Researcher: The target is a core-binding (CB) domain-containing protein from Pseudonocardiaceae, with this sequence: MTVGQWLDIWLATRHAIRPATQRIYTQLVRDYVKPGLGNVALTELTIGRVQAMFTSLLRANATRVRPLSATTLQRIREVLRAALNGAIRRG

The starting minibinder is: PKDFMDLLEDFLEELEANPNLTFEKAEEIAKKFYERAKENGVDLGEYSVRREIDPKTGSPIVVFEFRIQIVIYDLDTGDIDLRPNQ

A model of the two together, with the target as the first chain:
């Protein structure tokens, strides 16, 4: 199972969140998490891989015409943390 | 104070609450979002609200363009699509 496959499962099984929140999480996962981590096997995921993904995102953000704010970057971290905590509970 | 994502959630909920959305109502909702953002110190940029035809589907759509976010509302179905604005 890849991180991307788990993220799709996690998003699909979120029942206690508002539809708007679900749309936002789906976008954040699709656009900012899956490109760097989506193909990593869940059993091979490390803190170092997660940190590398965020380092790459920060470097790319520095070159954007419209940089993401710090609060948006923090929201991406929070979504990933919540999803990965769900994987720990499952396993 | 609310951040961008909190305000975006409120904006999307307001769109979802209007299943027969008109362009005029879409403009009102976007203006409300912009004013709330100003109150919270969030920069939405020089936003725009445009009515277009989706070239893939032929459906009339409303395109909301903000600094880091594009929101597309399908006037036929009520579907909402989110895209980054880079």

Modeller: None of these binders has been made or tested, so every structure and outcome is a prediction.

Researcher: If the binder takes methionine 5 to tyrosine and glutamine 86 to asparagine, is the complex more or less stable?

Modeller: More stable, as predicted, and this becomes the baseline. In the binder's first helix, Met5 rests against target Thr72 and Arg75. Tyr5 keeps these, reaches target Ile24, Leu28 and Thr71, and hydrogen-bonds to Thr72. At the binder's tail, position 86 trades target Arg64 for a backbone hydrogen bond with Arg66, while binder Arg67 and Ile68 release target Pro67 and Leu68. The ring plausibly covers this surface better, though either change could be responsible.

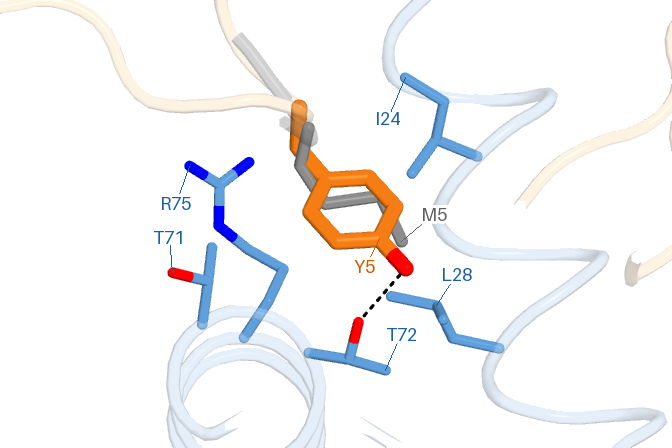
Methionine 5 to tyrosine, with the old side chain gray, the new orange, and target Ile24, Leu28, Thr71, Thr72 and Arg75 blue. Only one of the repeated predictions is pictured each time, with dashes for its possible hydrogen bonds; the text counts only contacts that most of the models share.

Researcher: Explain whether tyrosine 5 to asparagine with asparagine 86 to glutamate gains or loses affinity.

Modeller: It loses a great deal of predicted affinity. The binder cannot be placed reliably, so its new contacts are unknown. A small, polar asparagine probably cannot replace the ring's broad packing, but the tail changes too.

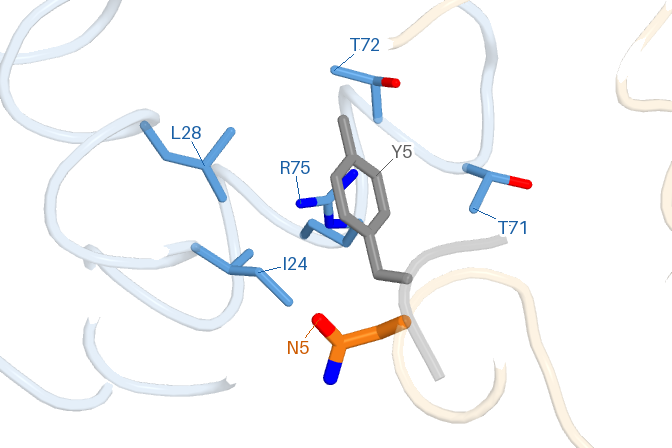
Tyrosine 5 to asparagine, with target Ile24, Leu28, Thr72 and Arg75.

Researcher: Do leucine 12 to phenylalanine and glutamate 13 to arginine weaken binding?

Modeller: Yes, predicted binding falls sharply. In the first helix, Phe12 keeps leucine's contacts with target Ala20 and Ile24 and adds Arg23. Arg13, however, replaces a salt bridge to target Arg18 with a like charge nearby, and backbone hydrogen bonds to target Arg23 and Gln27 disappear. Repulsion and bulk may both contribute.

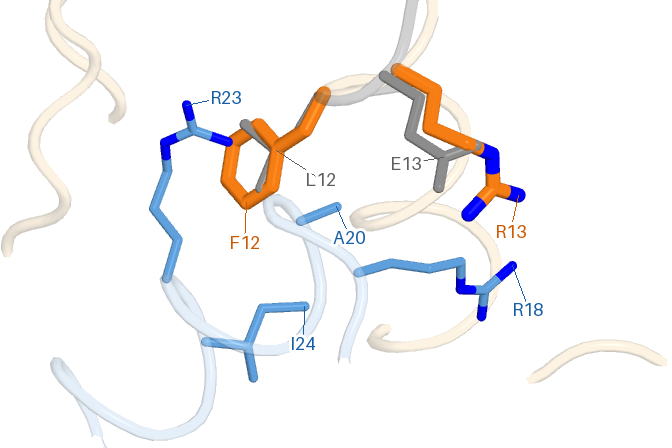
Leucine 12 to phenylalanine and glutamate 13 to arginine, with target Arg18, Ala20, Arg23 and Ile24.

Researcher: Do aspartate 6 to tyrosine and leucine 82 to histidine compromise recognition of the target?

Modeller: Yes, predicted recognition suffers badly, and no dependable arrangement emerges. In the baseline, Asp6 pairs with target Arg75, and Leu82, on the binder's fourth strand, lies against target Arg23, Ile24 and Gln27. Removing the charge or making that hydrophobic contact polar could each be costly.

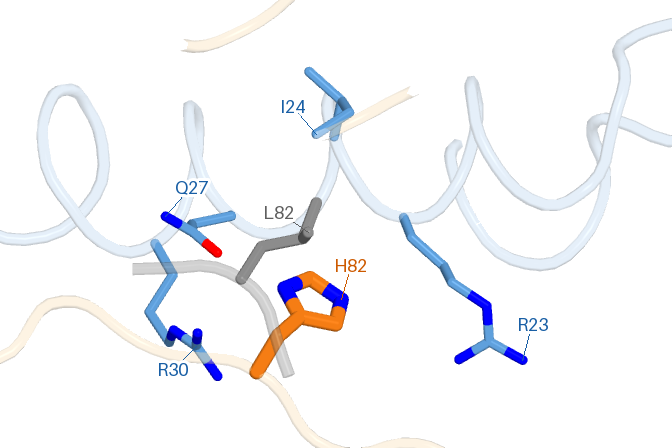
Leucine 82 to histidine, with target Arg23, Ile24, Gln27 and Arg30.

Researcher: With isoleucine 29 to leucine and lysine 31 to arginine, is the complex more or less stable?

Modeller: More stable in the prediction, so both carry forward. These positions in the binder's second helix make no lasting target contact before or after, and binder Tyr5 loses touch with target Leu28. The contacts do not explain the gain.

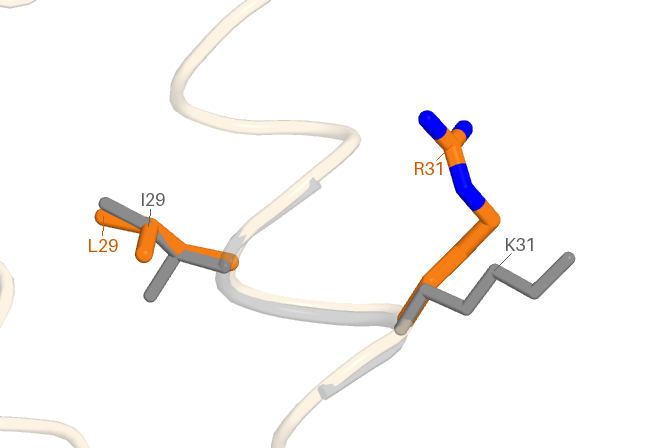
Isoleucine 29 to leucine and lysine 31 to arginine, with no target residue near enough to draw.

Researcher: Does phenylalanine 4 to valine with glutamate 9 to isoleucine gain or lose affinity?

Modeller: It loses predicted affinity heavily. Position 4 only grazes target Thr71 either way. Glu9, in the first helix, forms salt bridges with target Arg18 and Arg75 and hydrogen-bonds to Thr21, whereas Ile9 merely rests against Thr21 and Ile24. A nonpolar side chain may suit this polar patch poorly, but its effect is not isolated.

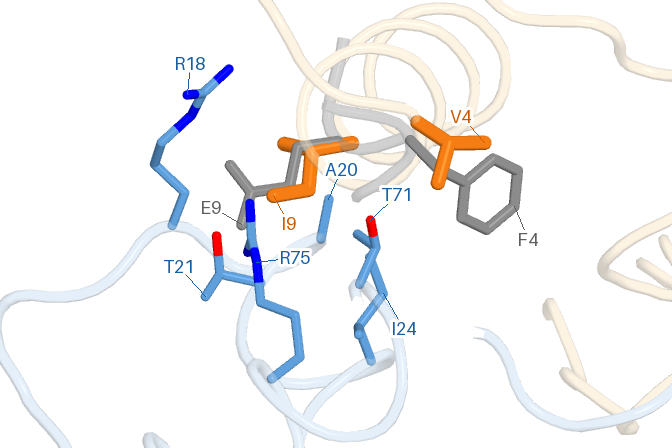
Glutamate 9 to isoleucine and phenylalanine 4 to valine, with target Arg18, Thr21, Thr71 and Arg75.

Researcher: Do leucine 82 to isoleucine and asparagine 85 to tyrosine weaken binding?

Modeller: Yes, modelled binding is far weaker. Yet Ile82 still meets target Arg23, Ile24 and Gln27, position 85 stays against target Arg66, and binder Phe66 gains a backbone hydrogen bond to that arginine. The contacts leave this loss unexplained.

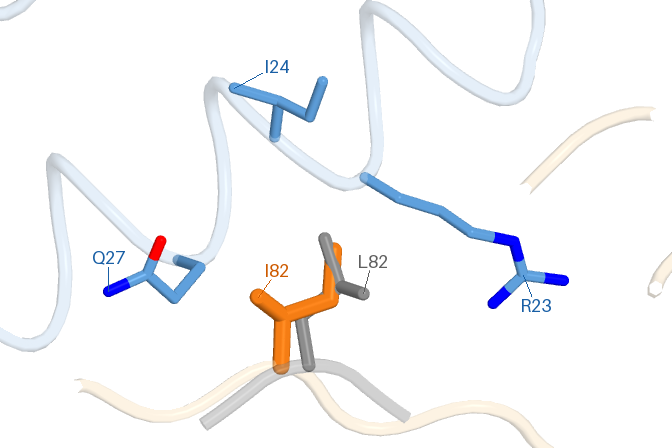
Leucine 82 to isoleucine, with target Arg23, Ile24 and Gln27.

Researcher: Do glutamate 9 to arginine and asparagine 85 to glutamine compromise recognition?

Modeller: No, predicted recognition is about the same, and the baseline stays. Arg9 gives up glutamate's salt bridges and sits against the like-charged target Arg18, while Gln85 still meets target Arg66. New contacts from binder Tyr5 to target Leu28 and binder Glu13 to target Ala20 may compensate. Lost salt bridges alone therefore seem insufficient to explain the earlier Ile9 result.

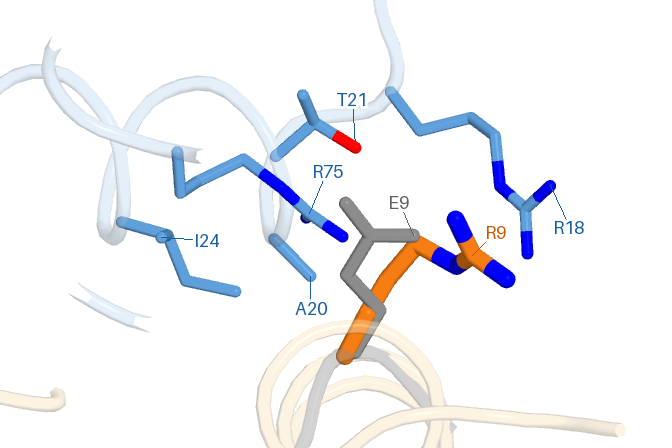
Glutamate 9 to arginine, with target Arg18, Thr21 and Arg75.

Researcher: Would phenylalanine 23 to leucine and isoleucine 68 to asparagine make the complex more or less stable?

Modeller: More stable, by prediction, and both join the baseline. Position 23, in the second helix, has no persistent target contact. Loop position 68 goes from brushing target Thr72 to brushing Arg66 and Pro67. A polar residue may suit that loop, but such faint contacts explain little.

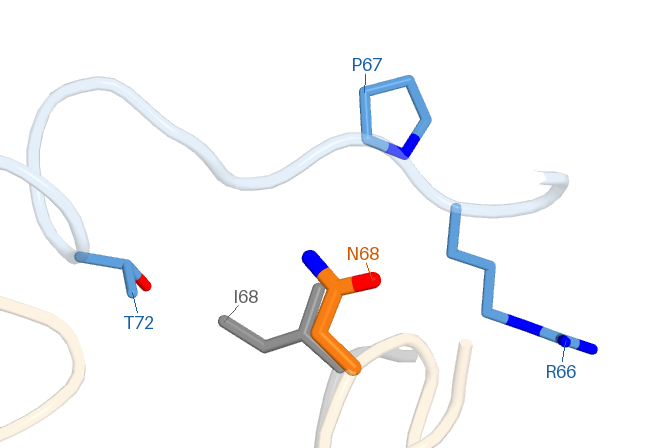
Isoleucine 68 to asparagine, with target Arg66, Pro67 and Thr72.

Researcher: Explain whether glutamate 13 to aspartate with glutamate 52 to aspartate gains or loses affinity.

Modeller: Neither; predicted affinity is conserved, and the pair is not kept. The shorter acid at 13 still reaches target Arg18, and position 52, on the first strand, stays off the interface. Binder Asn85 adds a hydrogen bond to target Arg66 without evident benefit.

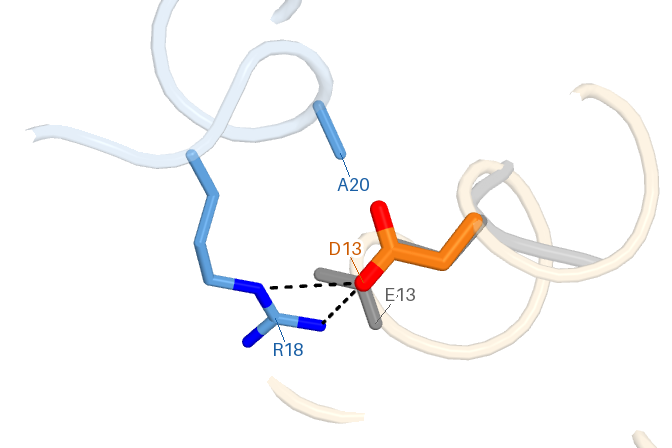
Glutamate 13 to aspartate, with target Arg18 and Ala20.

Researcher: Do asparagine 68 to tryptophan and proline 84 to isoleucine weaken binding?

Modeller: Yes, they are predicted to. Trp68 settles against target Arg66 and Pro67, and Ile84 extends proline's contact with target Asp31 to Gln27 and Tyr32. But binder Asp81 loses its salt bridge to target Arg30, so the extra packing may come at the expense of the fourth strand's fit.

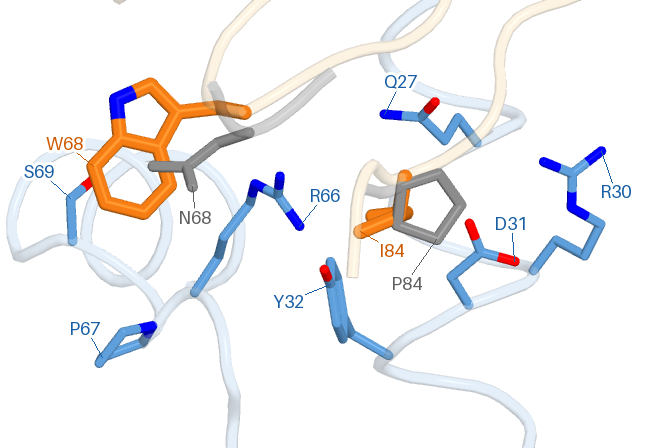
Proline 84 to isoleucine and asparagine 68 to tryptophan, with target Gln27, Asp31, Tyr32, Arg66 and Pro67.

Researcher: Do aspartate 3 to glutamine and asparagine 68 to tyrosine compromise recognition?

Modeller: Yes, severely, in the prediction. Asp3, in the binder's opening loop, touches target Thr71 and pairs with Arg75, while neutral Gln3 holds neither. Tyr68 lies against target Ser69. The lost charge pair is a plausible cause, as is bulk at 68.

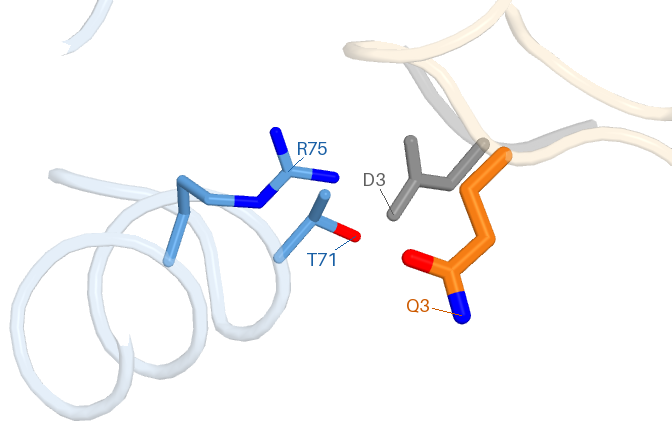
Aspartate 3 to glutamine, with target Thr71 and Arg75.

Researcher: With glutamate 13 to aspartate and tyrosine 34 to arginine, is the complex more or less stable?

Modeller: About equally stable as modelled, so the baseline holds. Asp13 preserves the salt bridge to target Arg18, and position 34, in the second helix, engages the target in neither form.

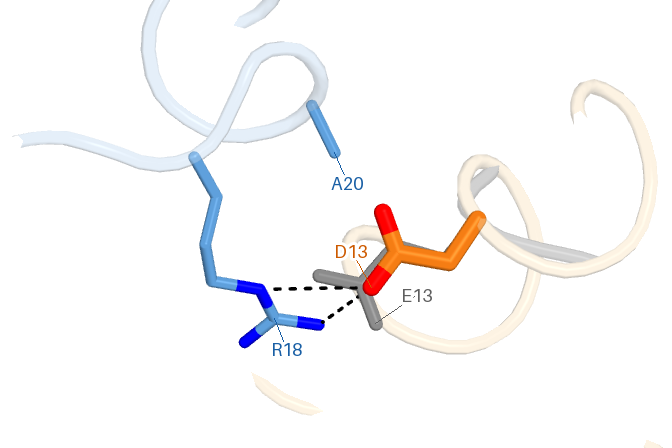
Glutamate 13 to aspartate, beside target Arg18 and Ala20.

Researcher: Does leucine 8 to phenylalanine with asparagine 85 to phenylalanine gain or lose affinity?

Modeller: It loses predicted affinity. Position 8, in the first helix, still meets target Ile24, and position 85 still meets target Arg66. The rings add bulk without finding new partners, though the contacts show no clear cause.

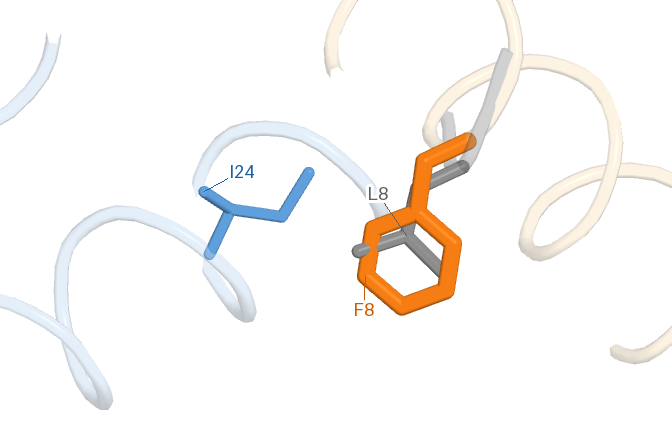
Leucine 8 to phenylalanine, with target Ile24.

Researcher: Do glutamate 13 to aspartate and leucine 44 to valine weaken binding?

Modeller: No, predicted binding looks unaffected, and the baseline is unchanged. Either acid at 13 pairs with target Arg18, suggesting that charge matters more than length there. Loop position 44 has no stable target contact either way.

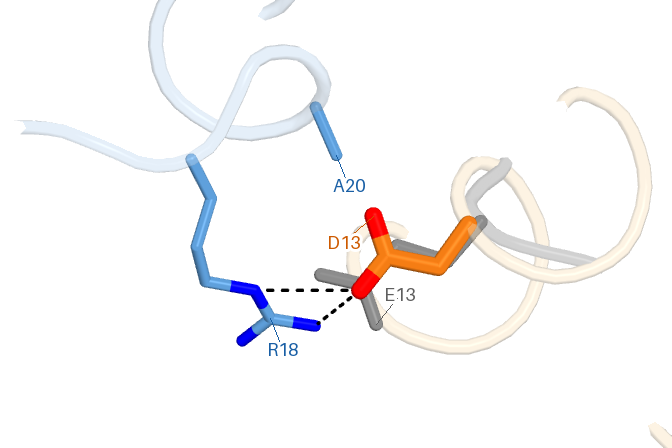
Glutamate 13 to aspartate, near target Arg18 and Ala20.

Researcher: Do aspartate 3 to glycine and leucine 8 to valine compromise recognition?

Modeller: Yes, computed recognition is poorer. Gly3 loses aspartate's hold on target Thr71 and Arg75. The smaller Val8 still touches target Ile24, while binder Leu12 moves from that residue to target Arg23. Either the missing acid or the altered helix packing could account for it.

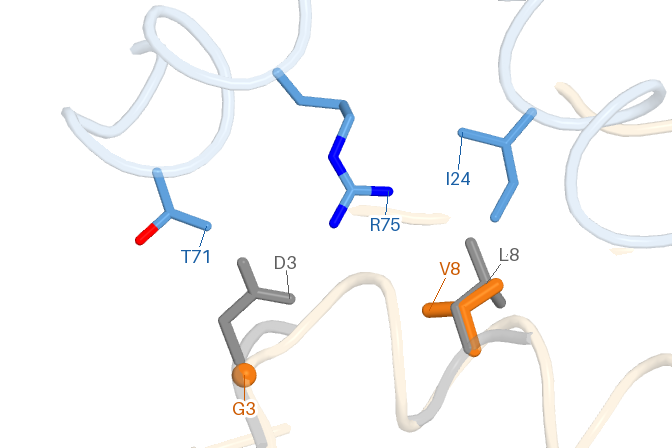
Aspartate 3 to glycine and leucine 8 to valine, with target Ile24, Thr71 and Arg75.

Researcher: Would aspartate 3 to threonine and glutamate 16 to aspartate leave the complex more or less stable?

Modeller: Less stable, as predicted. Asp16 keeps the first helix's salt bridge to target Arg23, but Thr3 disengages. Target Arg75 loses binder Asp3 and Asp6 while gaining Glu9, and binder Ile80 loses its backbone hydrogen bond to target Arg23. Asp3 again looks useful, although it is never changed alone.

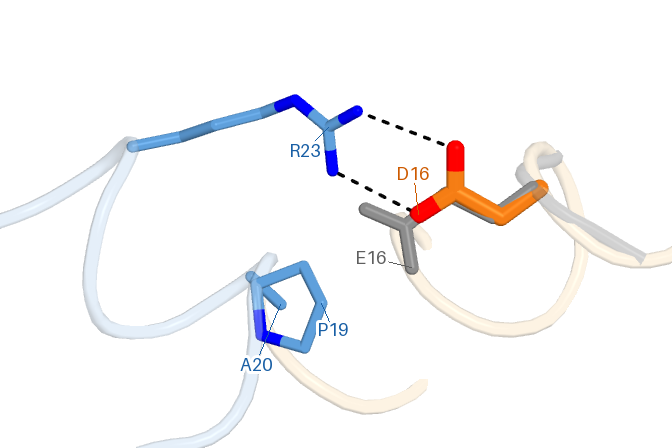
Glutamate 16 to aspartate, with target Pro19, Ala20 and Arg23.

Researcher: Explain whether phenylalanine 4 to lysine with glutamate 13 to aspartate gains or loses affinity.

Modeller: It gains predicted affinity and becomes the baseline. Lys4 drops phenylalanine's faint contact with target Thr71, Asp13 still pairs with target Arg18, and the binder shifts position. Its Asp3 leaves target Thr71 and Arg75 to touch Leu68 and hydrogen-bond to Ser69, and its Tyr5 leaves target Ile24. Earlier steps containing Asp13 are neutral, which hints at Lys4 without isolating it.

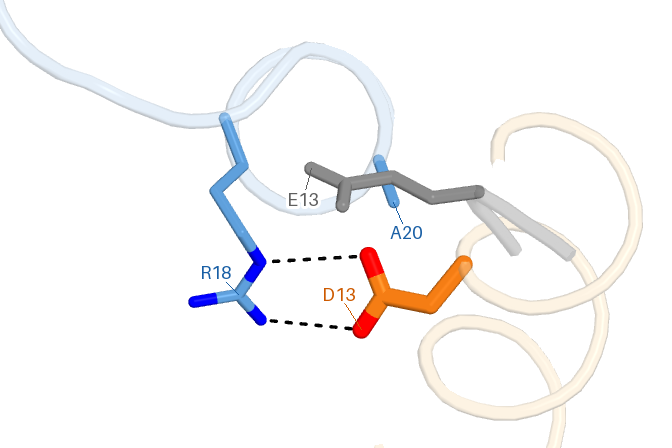
Glutamate 13 to aspartate, alongside target Arg18 and Ala20.

Researcher: Do tyrosine 5 to phenylalanine and glutamate 9 to aspartate weaken binding?

Modeller: Yes, predicted binding is much weaker. In the shifted baseline, Tyr5 lies against target Leu28, Tyr32 and Leu68 and hydrogen-bonds to Asp31. Phe5 extends that packing but lacks the hydroxyl for the bond. Asp9 keeps its links to target Arg18, Arg75 and Thr21, yet no longer nestles against Ala20 and Thr21. The missing hydroxyl, the shorter reach or both may be responsible.

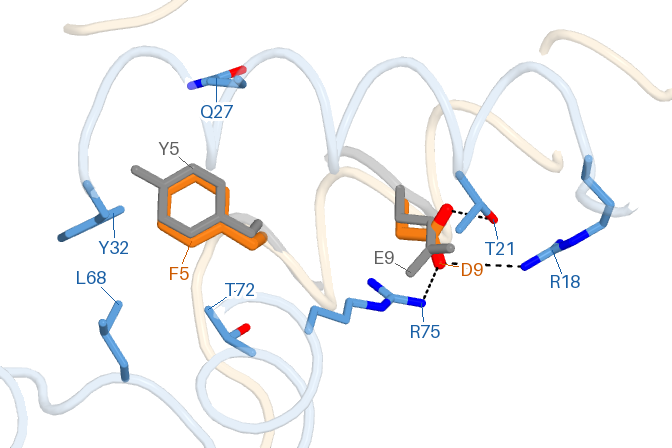
Tyrosine 5 to phenylalanine and glutamate 9 to aspartate, with target Arg18, Thr21, Tyr32, Leu68 and Arg75.

Researcher: Which design is best overall?

Modeller: The current baseline, which carries Lys4, Tyr5, Asp13, Leu23, Leu29, Arg31, Asn68 and Asn86. It has a confidently modelled interface and is predicted to be far better than the start: PKDKYDLLEDFLDELEANPNLTLEKAEELARKFYERAKENGVDLGEYSVRREIDPKTGSPIVVFEFRNQIVIYDLDTGDIDLRPNN

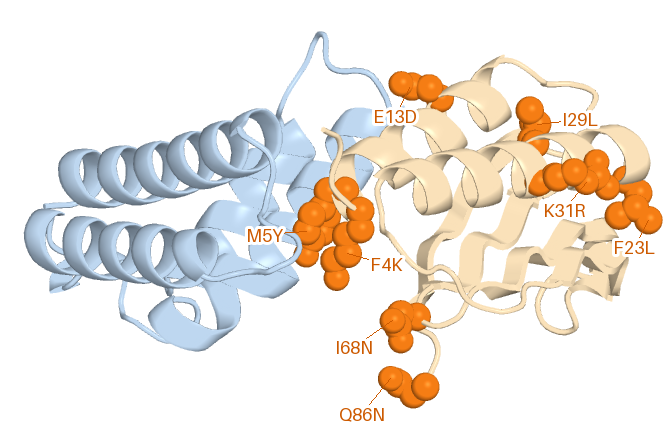
The final complex, with the target pale blue, the binder pale orange and side chains that differ from the start as orange spheres.

Researcher: What does this target want from a binder?

Modeller: The predictions favor a first helix that combines hydrophobic packing with acids facing the target's arginines. They favor tyrosine at 5, with its ring against target Leu28, Tyr32 and Leu68 and its hydroxyl toward Asp31. Leucines at 8 and 12 cover target Ile24, Ala20 and Arg23. Either acid at 13 suits target Arg18, and glutamate at 9 spans target Arg18, Thr21 and Arg75, although a variant with arginine there holds level. Aspartates at 3 and 6 hydrogen-bond to target Ser69, while the binder's fourth strand meets target Arg23 through Asp79, Ile80 and Leu82.

The predictions disfavor variants that replace binder Asp3, Tyr5, Asp6 or Leu82, put isoleucine or aspartate at 9, put arginine at 13, or add aromatic bulk at 8, 12, 68 or 85. Since the changes come in pairs, each of these preferences is an inference. Positions away from the interface can also help, and extra contact alone does not ensure better predicted binding.